A minibinder for the sulfurtransferase subunit TusB

The target is sulfurtransferase complex subunit TusB from Alteromonas, and the binder is a small protein of 82 residues.

Target sequence: MLINITQAKLDTRQKTLITAALLHNATTSIVFSGDGAYAHVVEQAFLAECVSKSNAESVLHVHVIKEDATARGVTLSQAVNPLDYQGFAALTSTFNQMVTF

Starting binder sequence: SIEGLVKNEDEALSFLFINIFDFLKDVPFSDMKIRVHDREDDGKTIYDAEVELEIGDDTVTYYFVLVVDEDGIATFEFLRRD

Modelled complex:
Amino acid sequence: MLINITQAKLDTRQKTLITAALLHNATTSIVFSGDGAYAHVVEQAFLAECVSKSNAESVLHVHVIKEDATARGVTLSQAVNPLDYQGFAALTSTFNQMVTF
Amino acid sequence: SIEGLVKNEDEALSFLFINIFDFLKDVPFSDMKIRVHDREDDGKTIYDAEVELEIGDDTVTYYFVLVVDEDGIATFEFLRRD
């Protein structure tokens, strides 16, 4: 499942949904786009928790759209793999289930 | 229906979402919006879930319910698809 986060913050129910998706799917990719570039910093404790719950059977990939981070003055954390818009389009083509917040 | 044991709201919502994802595992969708409304009825907590999916050019809504009794026994059920 691909999860596109476009909000600067996540509420408790959204975090529960993301955690459930991670635990249910063999591969989960989280992408922070738009205002979601703020969320990868703001919600870093939650992301660390998701990483700790991931394993070889429930793989997690975390990305930030670098153009969106640059436009907002957000410094990329070491824990995320940056994408450009072309890379984002390529990533979305590998998933048959996507959700946007 | 599917049953489980939950200790609190976080576990109830986790159980609800996991079972929604399992029910929809073979459904391709380009977007999902979930709305959960909680209500109390006769000592039970009821979570009504509306799951709106974008499937190609169509919008399809799935309806689910989770009923949690006073003992923490949660029952998951698919209601309908519009």
């Amino acid at each position: 499942m691909l999860i596109n986060i476009t909000q600067a913050k996540l509420d408790t129910r959204q975090k529960t949904l993301i955690t459930a998706a991670l635990l249910h799917n063999a591969t989960t990719s989280i992408v922070f786009s738009g205002d979601g570039a703020y969320a990868h910093v703001v919600e870093q404790a939650f992301l660390a928790e998701c990483v700790s719950k991931s394993n070889a059977e429930s793989v997690l990939h975390v990305h930030v759209i670098k153009e969106d981070a640059t436009a907002r003055g957000v410094t990329l954390s070491q824990a995320v793999n940056p994408l450009d818009y072309q890379g984002f389009a390529a990533l979305t083509s590998t998933f048959n289930q996507m959700v946007t917040f | 229906s599917i049953e489980g044991l939950v200790k609190n709201e976080d576990e109830a919502l986790s159980f609800l979402f996991i079972n929604i994802f399992d029910f929809l595992k073979d459904v391709p969708f380009s977007d999902m919006k979930i709305r959960v409304h909680d209500r109390e009825d006769d000592g039970k907590t009821i979570y009504d879930a509306e799951v709106e999916l974008e499937i190609g050019d169509d919008t399809v809504t799935y309806y689910f319910v989770l009923v949690v009794d006073e003992d923490g026994i949660a029952t998951f059920e698919f209601l309908r698809r519009d």

Every structure and every outcome described here was computed, not measured in a laboratory.

The first design joins two mutations, D10T+P28N, and is a better predicted binder than the incumbent, here the starting design. It becomes the new incumbent. D10 lies on the binder's first helix, where it only grazes the target's T12 and T16; T10 still grazes T16. P28 sits in the loop after that helix, lightly touching the target's N96 and Q97, and N28 settles more firmly against N96. A polar asparagine probably suits a polar neighbor such as N96 better than proline does. Since the two mutations came together, the predicted gain can't be assigned to either one.

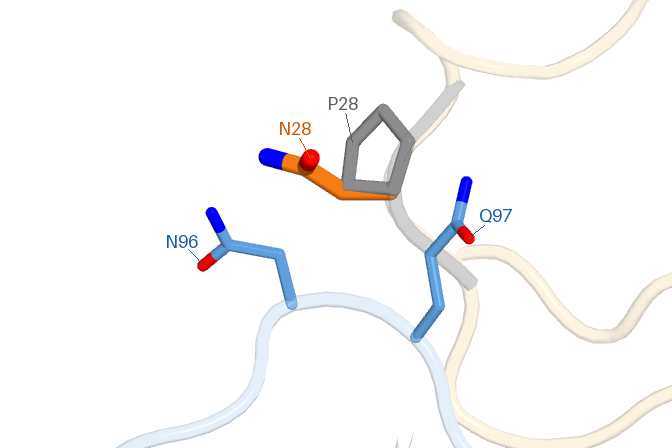
P28N in the binder's loop, near the target's N96 and Q97, with the old side chain in gray, the new one in orange and the target's residues in blue. The close-ups each come from a single predicted structure, whose polar contacts are dashed; the text counts only contacts that most of the models share.

S30K is computed to be neutral, so the incumbent stays. Residue 30 opens the binder's second strand. There, the small S30 makes only slight contact with the target's M98, while the longer K30 lies against it. The added contact brings no predicted benefit, perhaps because a charged lysine gains little from an uncharged methionine.

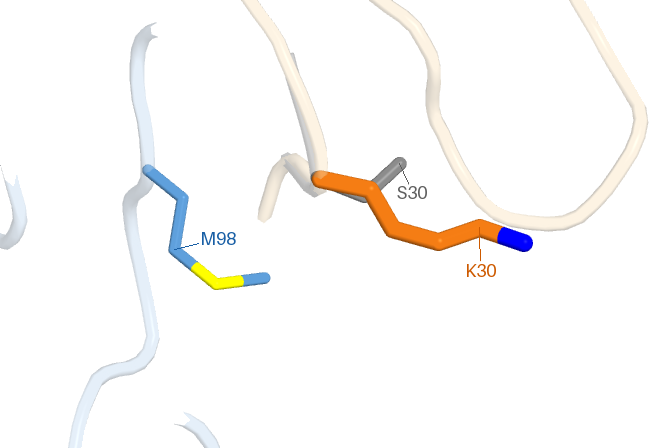
S30K at the start of the binder's second strand, beside the target's M98.

With F21L, computed binding goes up, and this design replaces the incumbent. F21 is on the binder's first helix, where its ring packs against the target's M1, L17, A20, A21 and H24. L21 keeps A20, A21 and H24 but gives up M1 and L17. The improvement therefore doesn't come from touching more of the target. A plausible reading is that the smaller leucine, still hydrophobic, fits more comfortably against the two small alanines.

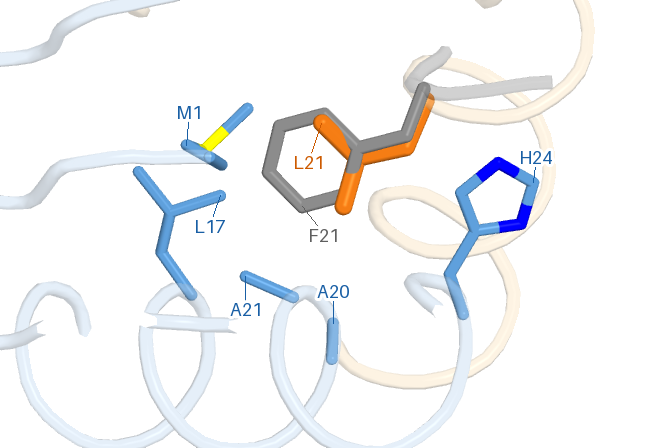
F21L on the binder's first helix, facing the target's M1, L17, A20, A21 and H24.

F29H is a poorer predicted binder, and the incumbent is kept. In the loop leading to the second strand, F29 rests on the target's M1 and Q97, and its backbone pairs with N96 and M98. H29 still packs on Q97, but the contact with M1 and the backbone pairing are gone. Nearby, the binder's L21 loses its packing on the target's A21 and H24, and a backbone hydrogen bond to Q97 passes from L24 to L21. Histidine is smaller and more polar than phenylalanine, which likely makes it a weaker partner for a hydrophobic residue such as M1.

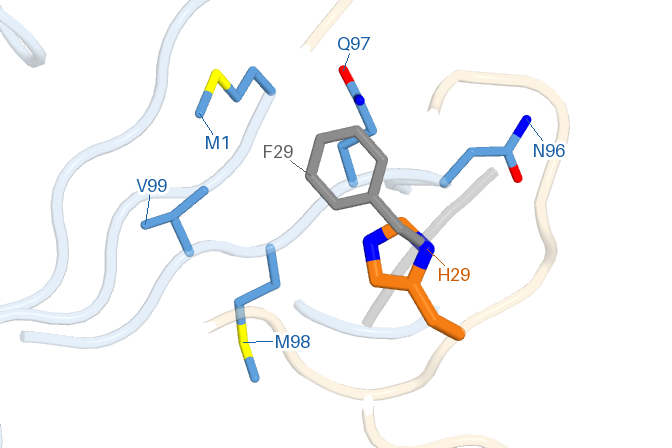
F29H in the binder's loop, near the target's M1, N96, Q97, M98 and V99.

E9Y leaves computed binding about where it was, and the incumbent is unchanged. E9 sits near the start of the first helix and, in the incumbent's model, only brushes the target's R13; Y9 does the same. Elsewhere, the binder's D38 loses its salt bridge with R13, while L21 picks up packing on the target's L17. Removing a negative charge near an arginine might be expected to cost something, but no such cost appears, perhaps because the contact was slight to begin with.

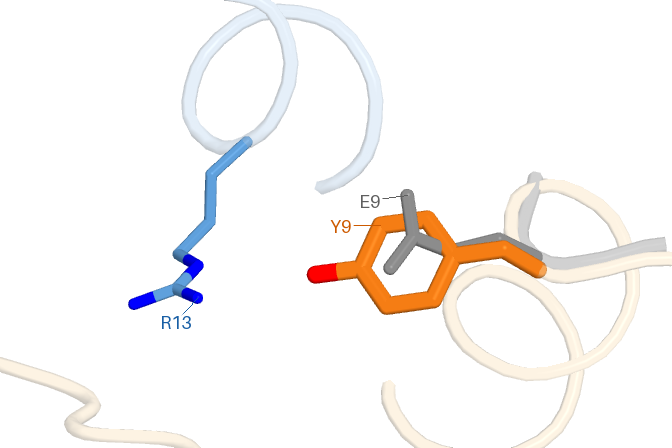
E9Y near the start of the binder's first helix, beside the target's R13.

V36I is predicted to strengthen binding, and it is carried forward as the new incumbent. Residue 36 is on the second strand. With valine there, the recorded contact is a backbone hydrogen bond to the target's R13; with isoleucine, the side chain packs on the target's L17 instead. The binder's K25 also gains a backbone hydrogen bond to Q97, while F29 loses its backbone pairing with N96. The extra carbon of isoleucine probably helps it reach the hydrophobic L17.

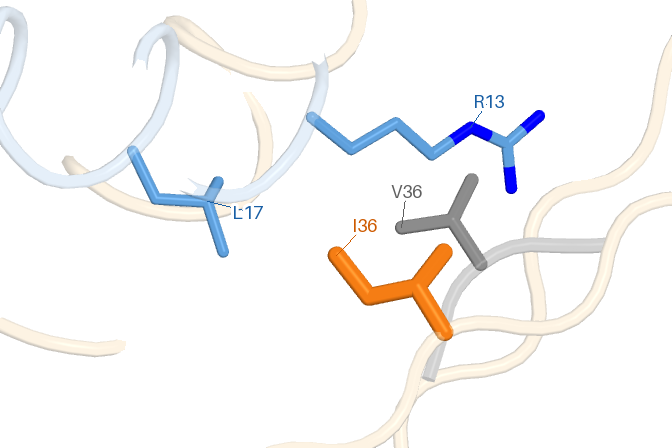
V36I on the binder's second strand, near the target's R13 and L17.

I18N+D31N shows no clear predicted change, and the incumbent stands. I18, on the first helix, packs on the target's A20 and H24; N18 keeps only H24. D31, on the second strand, packs on M98 and hydrogen-bonds to T100, and N31 does both as well. F29 regains its backbone pairing with N96, while K25 loses its backbone bond to Q97. Asparagine is close to aspartate in size and still polar, which may be why the contacts at 31 persist. The pair alone can't show whether small effects at the two positions cancel.

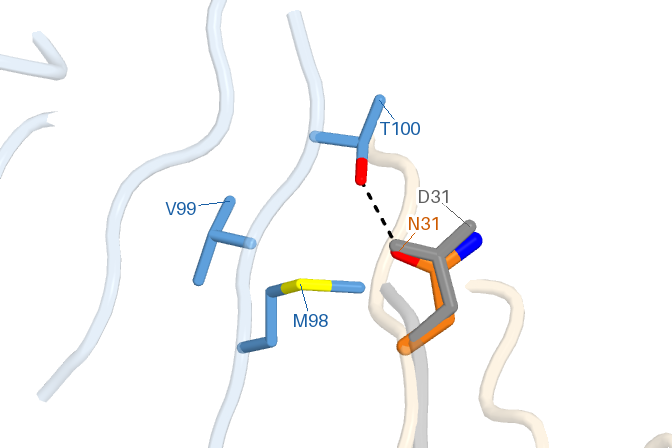
D31N from the paired design with I18N, near the target's M98, V99 and T100.

D31N+V67T is also level with the incumbent in computed binding and is not adopted. N31 again keeps the packing on M98 and the hydrogen bond to T100. Residue 67 is on the binder's fourth strand and has no steady contact with the target as either valine or threonine, so little direct effect would be expected there. N28 now packs on N96, and F29 pairs with it through the backbone, yet these additions bring no visible predicted gain.

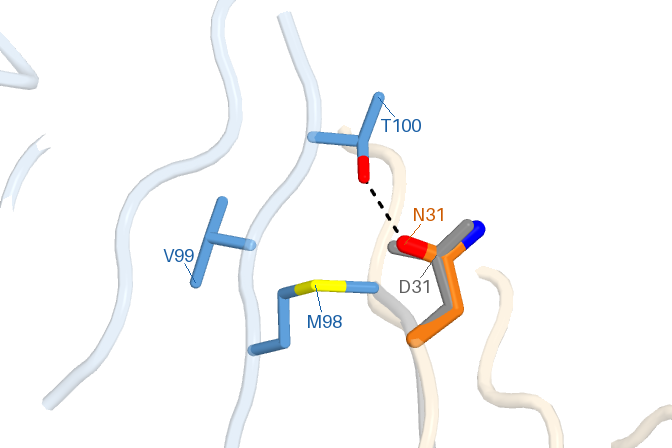
D31N from the paired design with V67T, near the target's M98, V99 and T100.

F17M is predicted to bind about as well as the incumbent, which remains in place. F17 is on the first helix, packed on the target's L17. M17 holds that contact and adds A20, while the neighboring I18 lets go of A20. One hydrophobic side chain thus takes over a contact from another, and methionine, though not aromatic, seems hydrophobic enough to serve here.

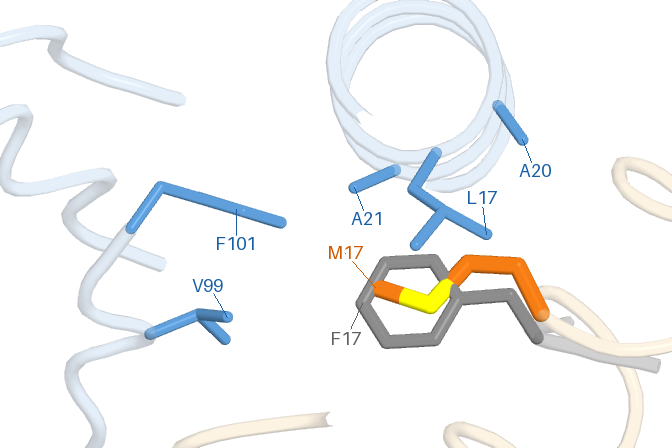
F17M on the binder's first helix, facing the target's L17, A20, A21, V99 and F101.

M32Y brings a large predicted loss, and the incumbent is retained. M32 sits in the second strand, packing on the target's V99 while its backbone pairs with M98 and T100. Y32 still packs on V99 and pairs with M98, but the pairing with T100 is lost. So are the packing of the binder's D31 on M98, K33 on T100 and I36 on the target's L17. Tyrosine is bulkier than methionine, and the losses along the strand suggest that it can't be accommodated without disturbing its neighbors.

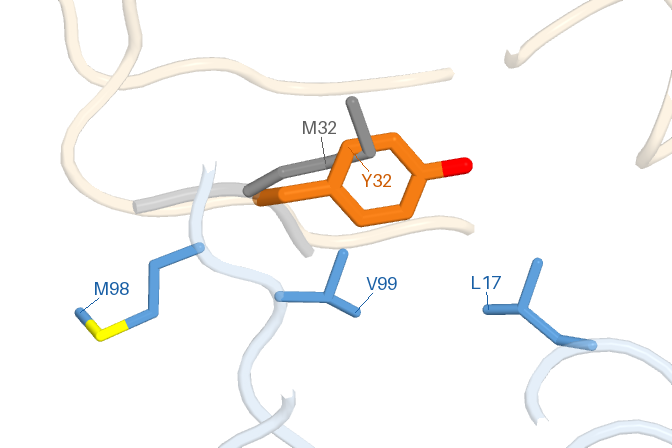
M32Y in the binder's second strand, near the target's L17, M98 and V99.

D31N, now tested alone, is computed to be neither favorable nor unfavorable, and the incumbent holds. The packing on M98 and the hydrogen bond to T100 both survive. N28 and F29 gain contacts with N96, and K25 loses its backbone bond to Q97. Evidently the negative charge at 31 is not needed in the prediction, probably because T100 is uncharged. This result also suggests that I18N, seen earlier beside D31N, has little effect of its own.

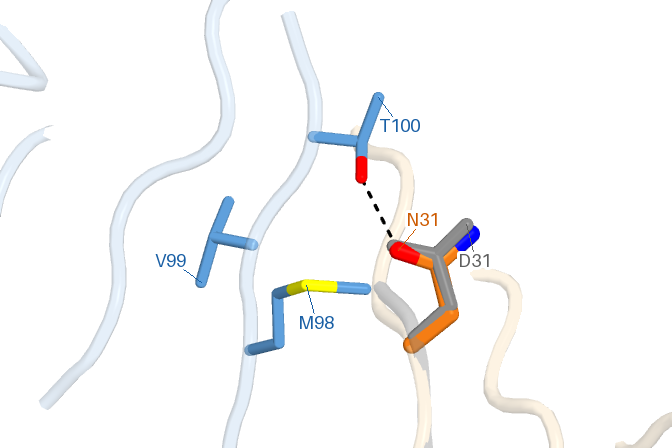
D31N as a single mutation, near the target's M98, V99 and T100.

F17L+I36L is a far poorer predicted binder, and the incumbent stays. The binder's new L17 packs on the target's L17, A20 and A21, and L36 still packs on the target's L17. Around them, however, I18 loses A20, L21 loses A21, and D22 loses its hydrogen bond to H24. Both replacements are hydrophobic, so polarity is not the problem, and the contacts don't fully explain so large a drop. Nor can the loss be pinned on either mutation.

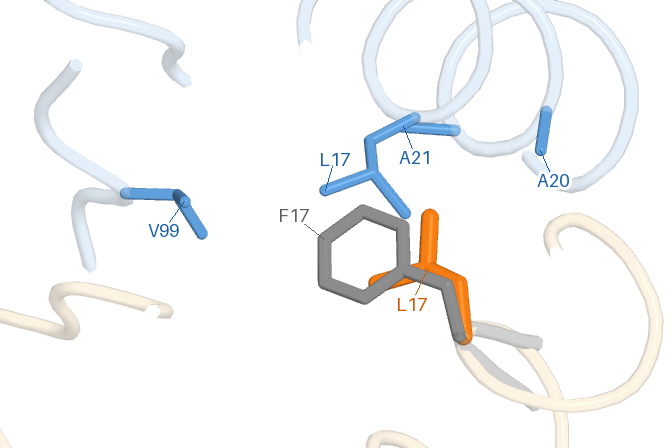
F17L from the paired design with I36L, near the target's L17, A20, A21 and V99.

D41E makes no appreciable difference to computed binding and is not carried forward. D41 is on the second strand, with no steady contact with the target, and E41 has none either. The mutation also preserves the negative charge, so a flat result is unsurprising.

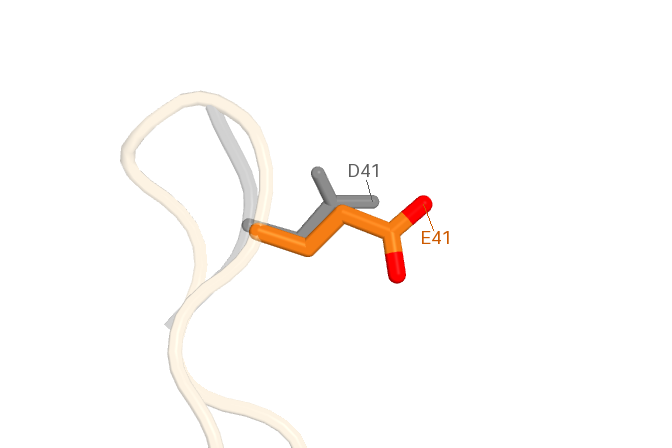
D41E on the binder's second strand, with no target residue close enough to be drawn.

K25A is likewise predicted to be neutral, leaving the incumbent as it was. Residue 25 lies in the loop after the first helix and meets the target through a backbone hydrogen bond to Q97. Alanine keeps that bond, as it can, because the lysine side chain plays no part in it. N28 and F29 also gain contacts with N96, without a visible benefit.

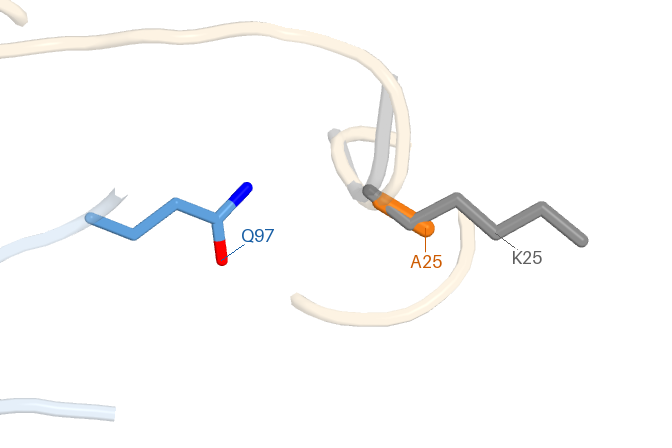
K25A in the loop after the binder's first helix, near the target's Q97.

D38S matches the incumbent in predicted binding and does not displace it. D38, on the second strand, forms a salt bridge with the target's R13; S38 replaces it with a hydrogen bond. The binder's L13 also gains packing on T16, and I34 on F101. A polar contact with R13 may be enough at this position, though the new packing nearby could be hiding a small cost.

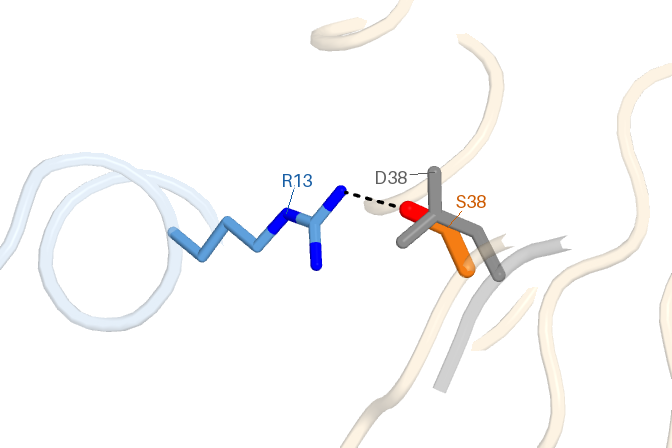
D38S on the binder's second strand, beside the target's R13.

F17R+I18T is predicted to weaken binding severely, and the incumbent is kept. In the incumbent, F17 packs on the target's L17, and I18 on A20 and H24. For the double mutant the model settles on no reliable placement against the target, so its new contacts can't be read. Putting a charged arginine and a more polar threonine in place of two hydrophobic residues probably undermines this part of the helix, but the shares of the two can't be separated.

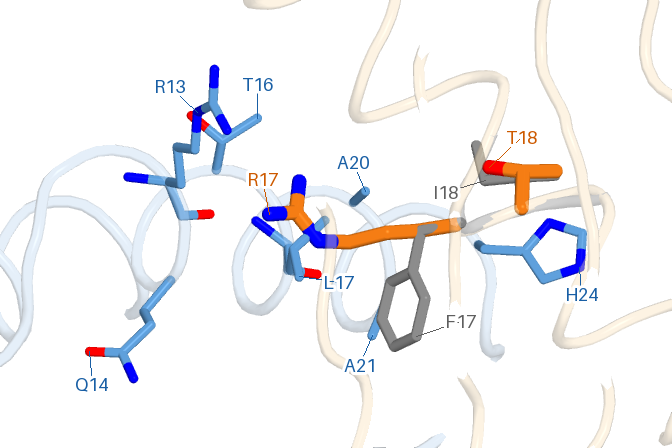
F17R and I18T laid onto the earlier design's pose, near the target's R13, Q14, T16, L17, A20, A21 and H24.

The best design overall is therefore the one that took the lead with V36I. It carries D10T, P28N, F21L and V36I, and is computed to bind far better than the starting design.

Final binder sequence: SIEGLVKNETEALSFLFINILDFLKDVNFSDMKIRIHDREDDGKTIYDAEVELEIGDDTVTYYFVLVVDEDGIATFEFLRRD

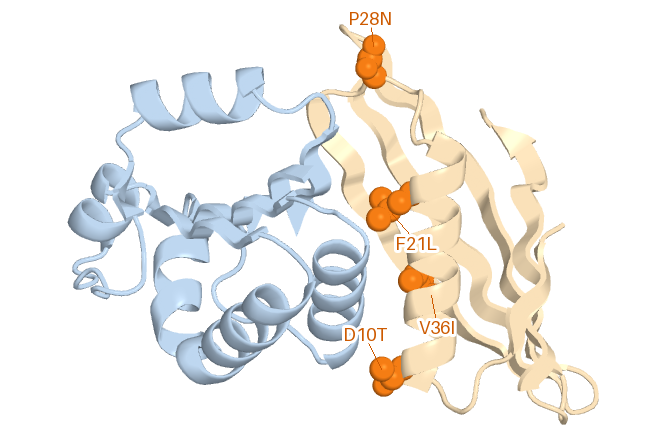
The whole final complex, with the target in pale blue, the binder in pale orange and the side chains that differ from the start as orange spheres.

What the predictions favor for this target is a hydrophobic helix face beside a well-paired strand. On the first helix, positions 17, 18 and 21 meet the target's L17, A20, A21 and H24. Position 21 favors leucine over the larger phenylalanine. Position 17 accepts phenylalanine or methionine; leucine and arginine there appeared only in pairs that did badly, so both remain doubtful. Isoleucine serves at 18, where asparagine seems tolerated and threonine is unresolved.

On the second strand, position 36 favors isoleucine over valine for packing on the target's L17, with leucine untested alone. Position 32 wants methionine against V99, and bulky tyrosine is best avoided. Just before the strand, position 29 wants phenylalanine rather than histidine. Asparagine at 28 is a reasonable choice near N96, though its credit is shared with D10T.

The polar positions are more forgiving. Aspartate and asparagine are interchangeable at 31 beside T100, and either aspartate or serine can meet R13 from 38. Changes at 9, 25, 30 and 41 make little predicted difference, so those positions offer room for other needs.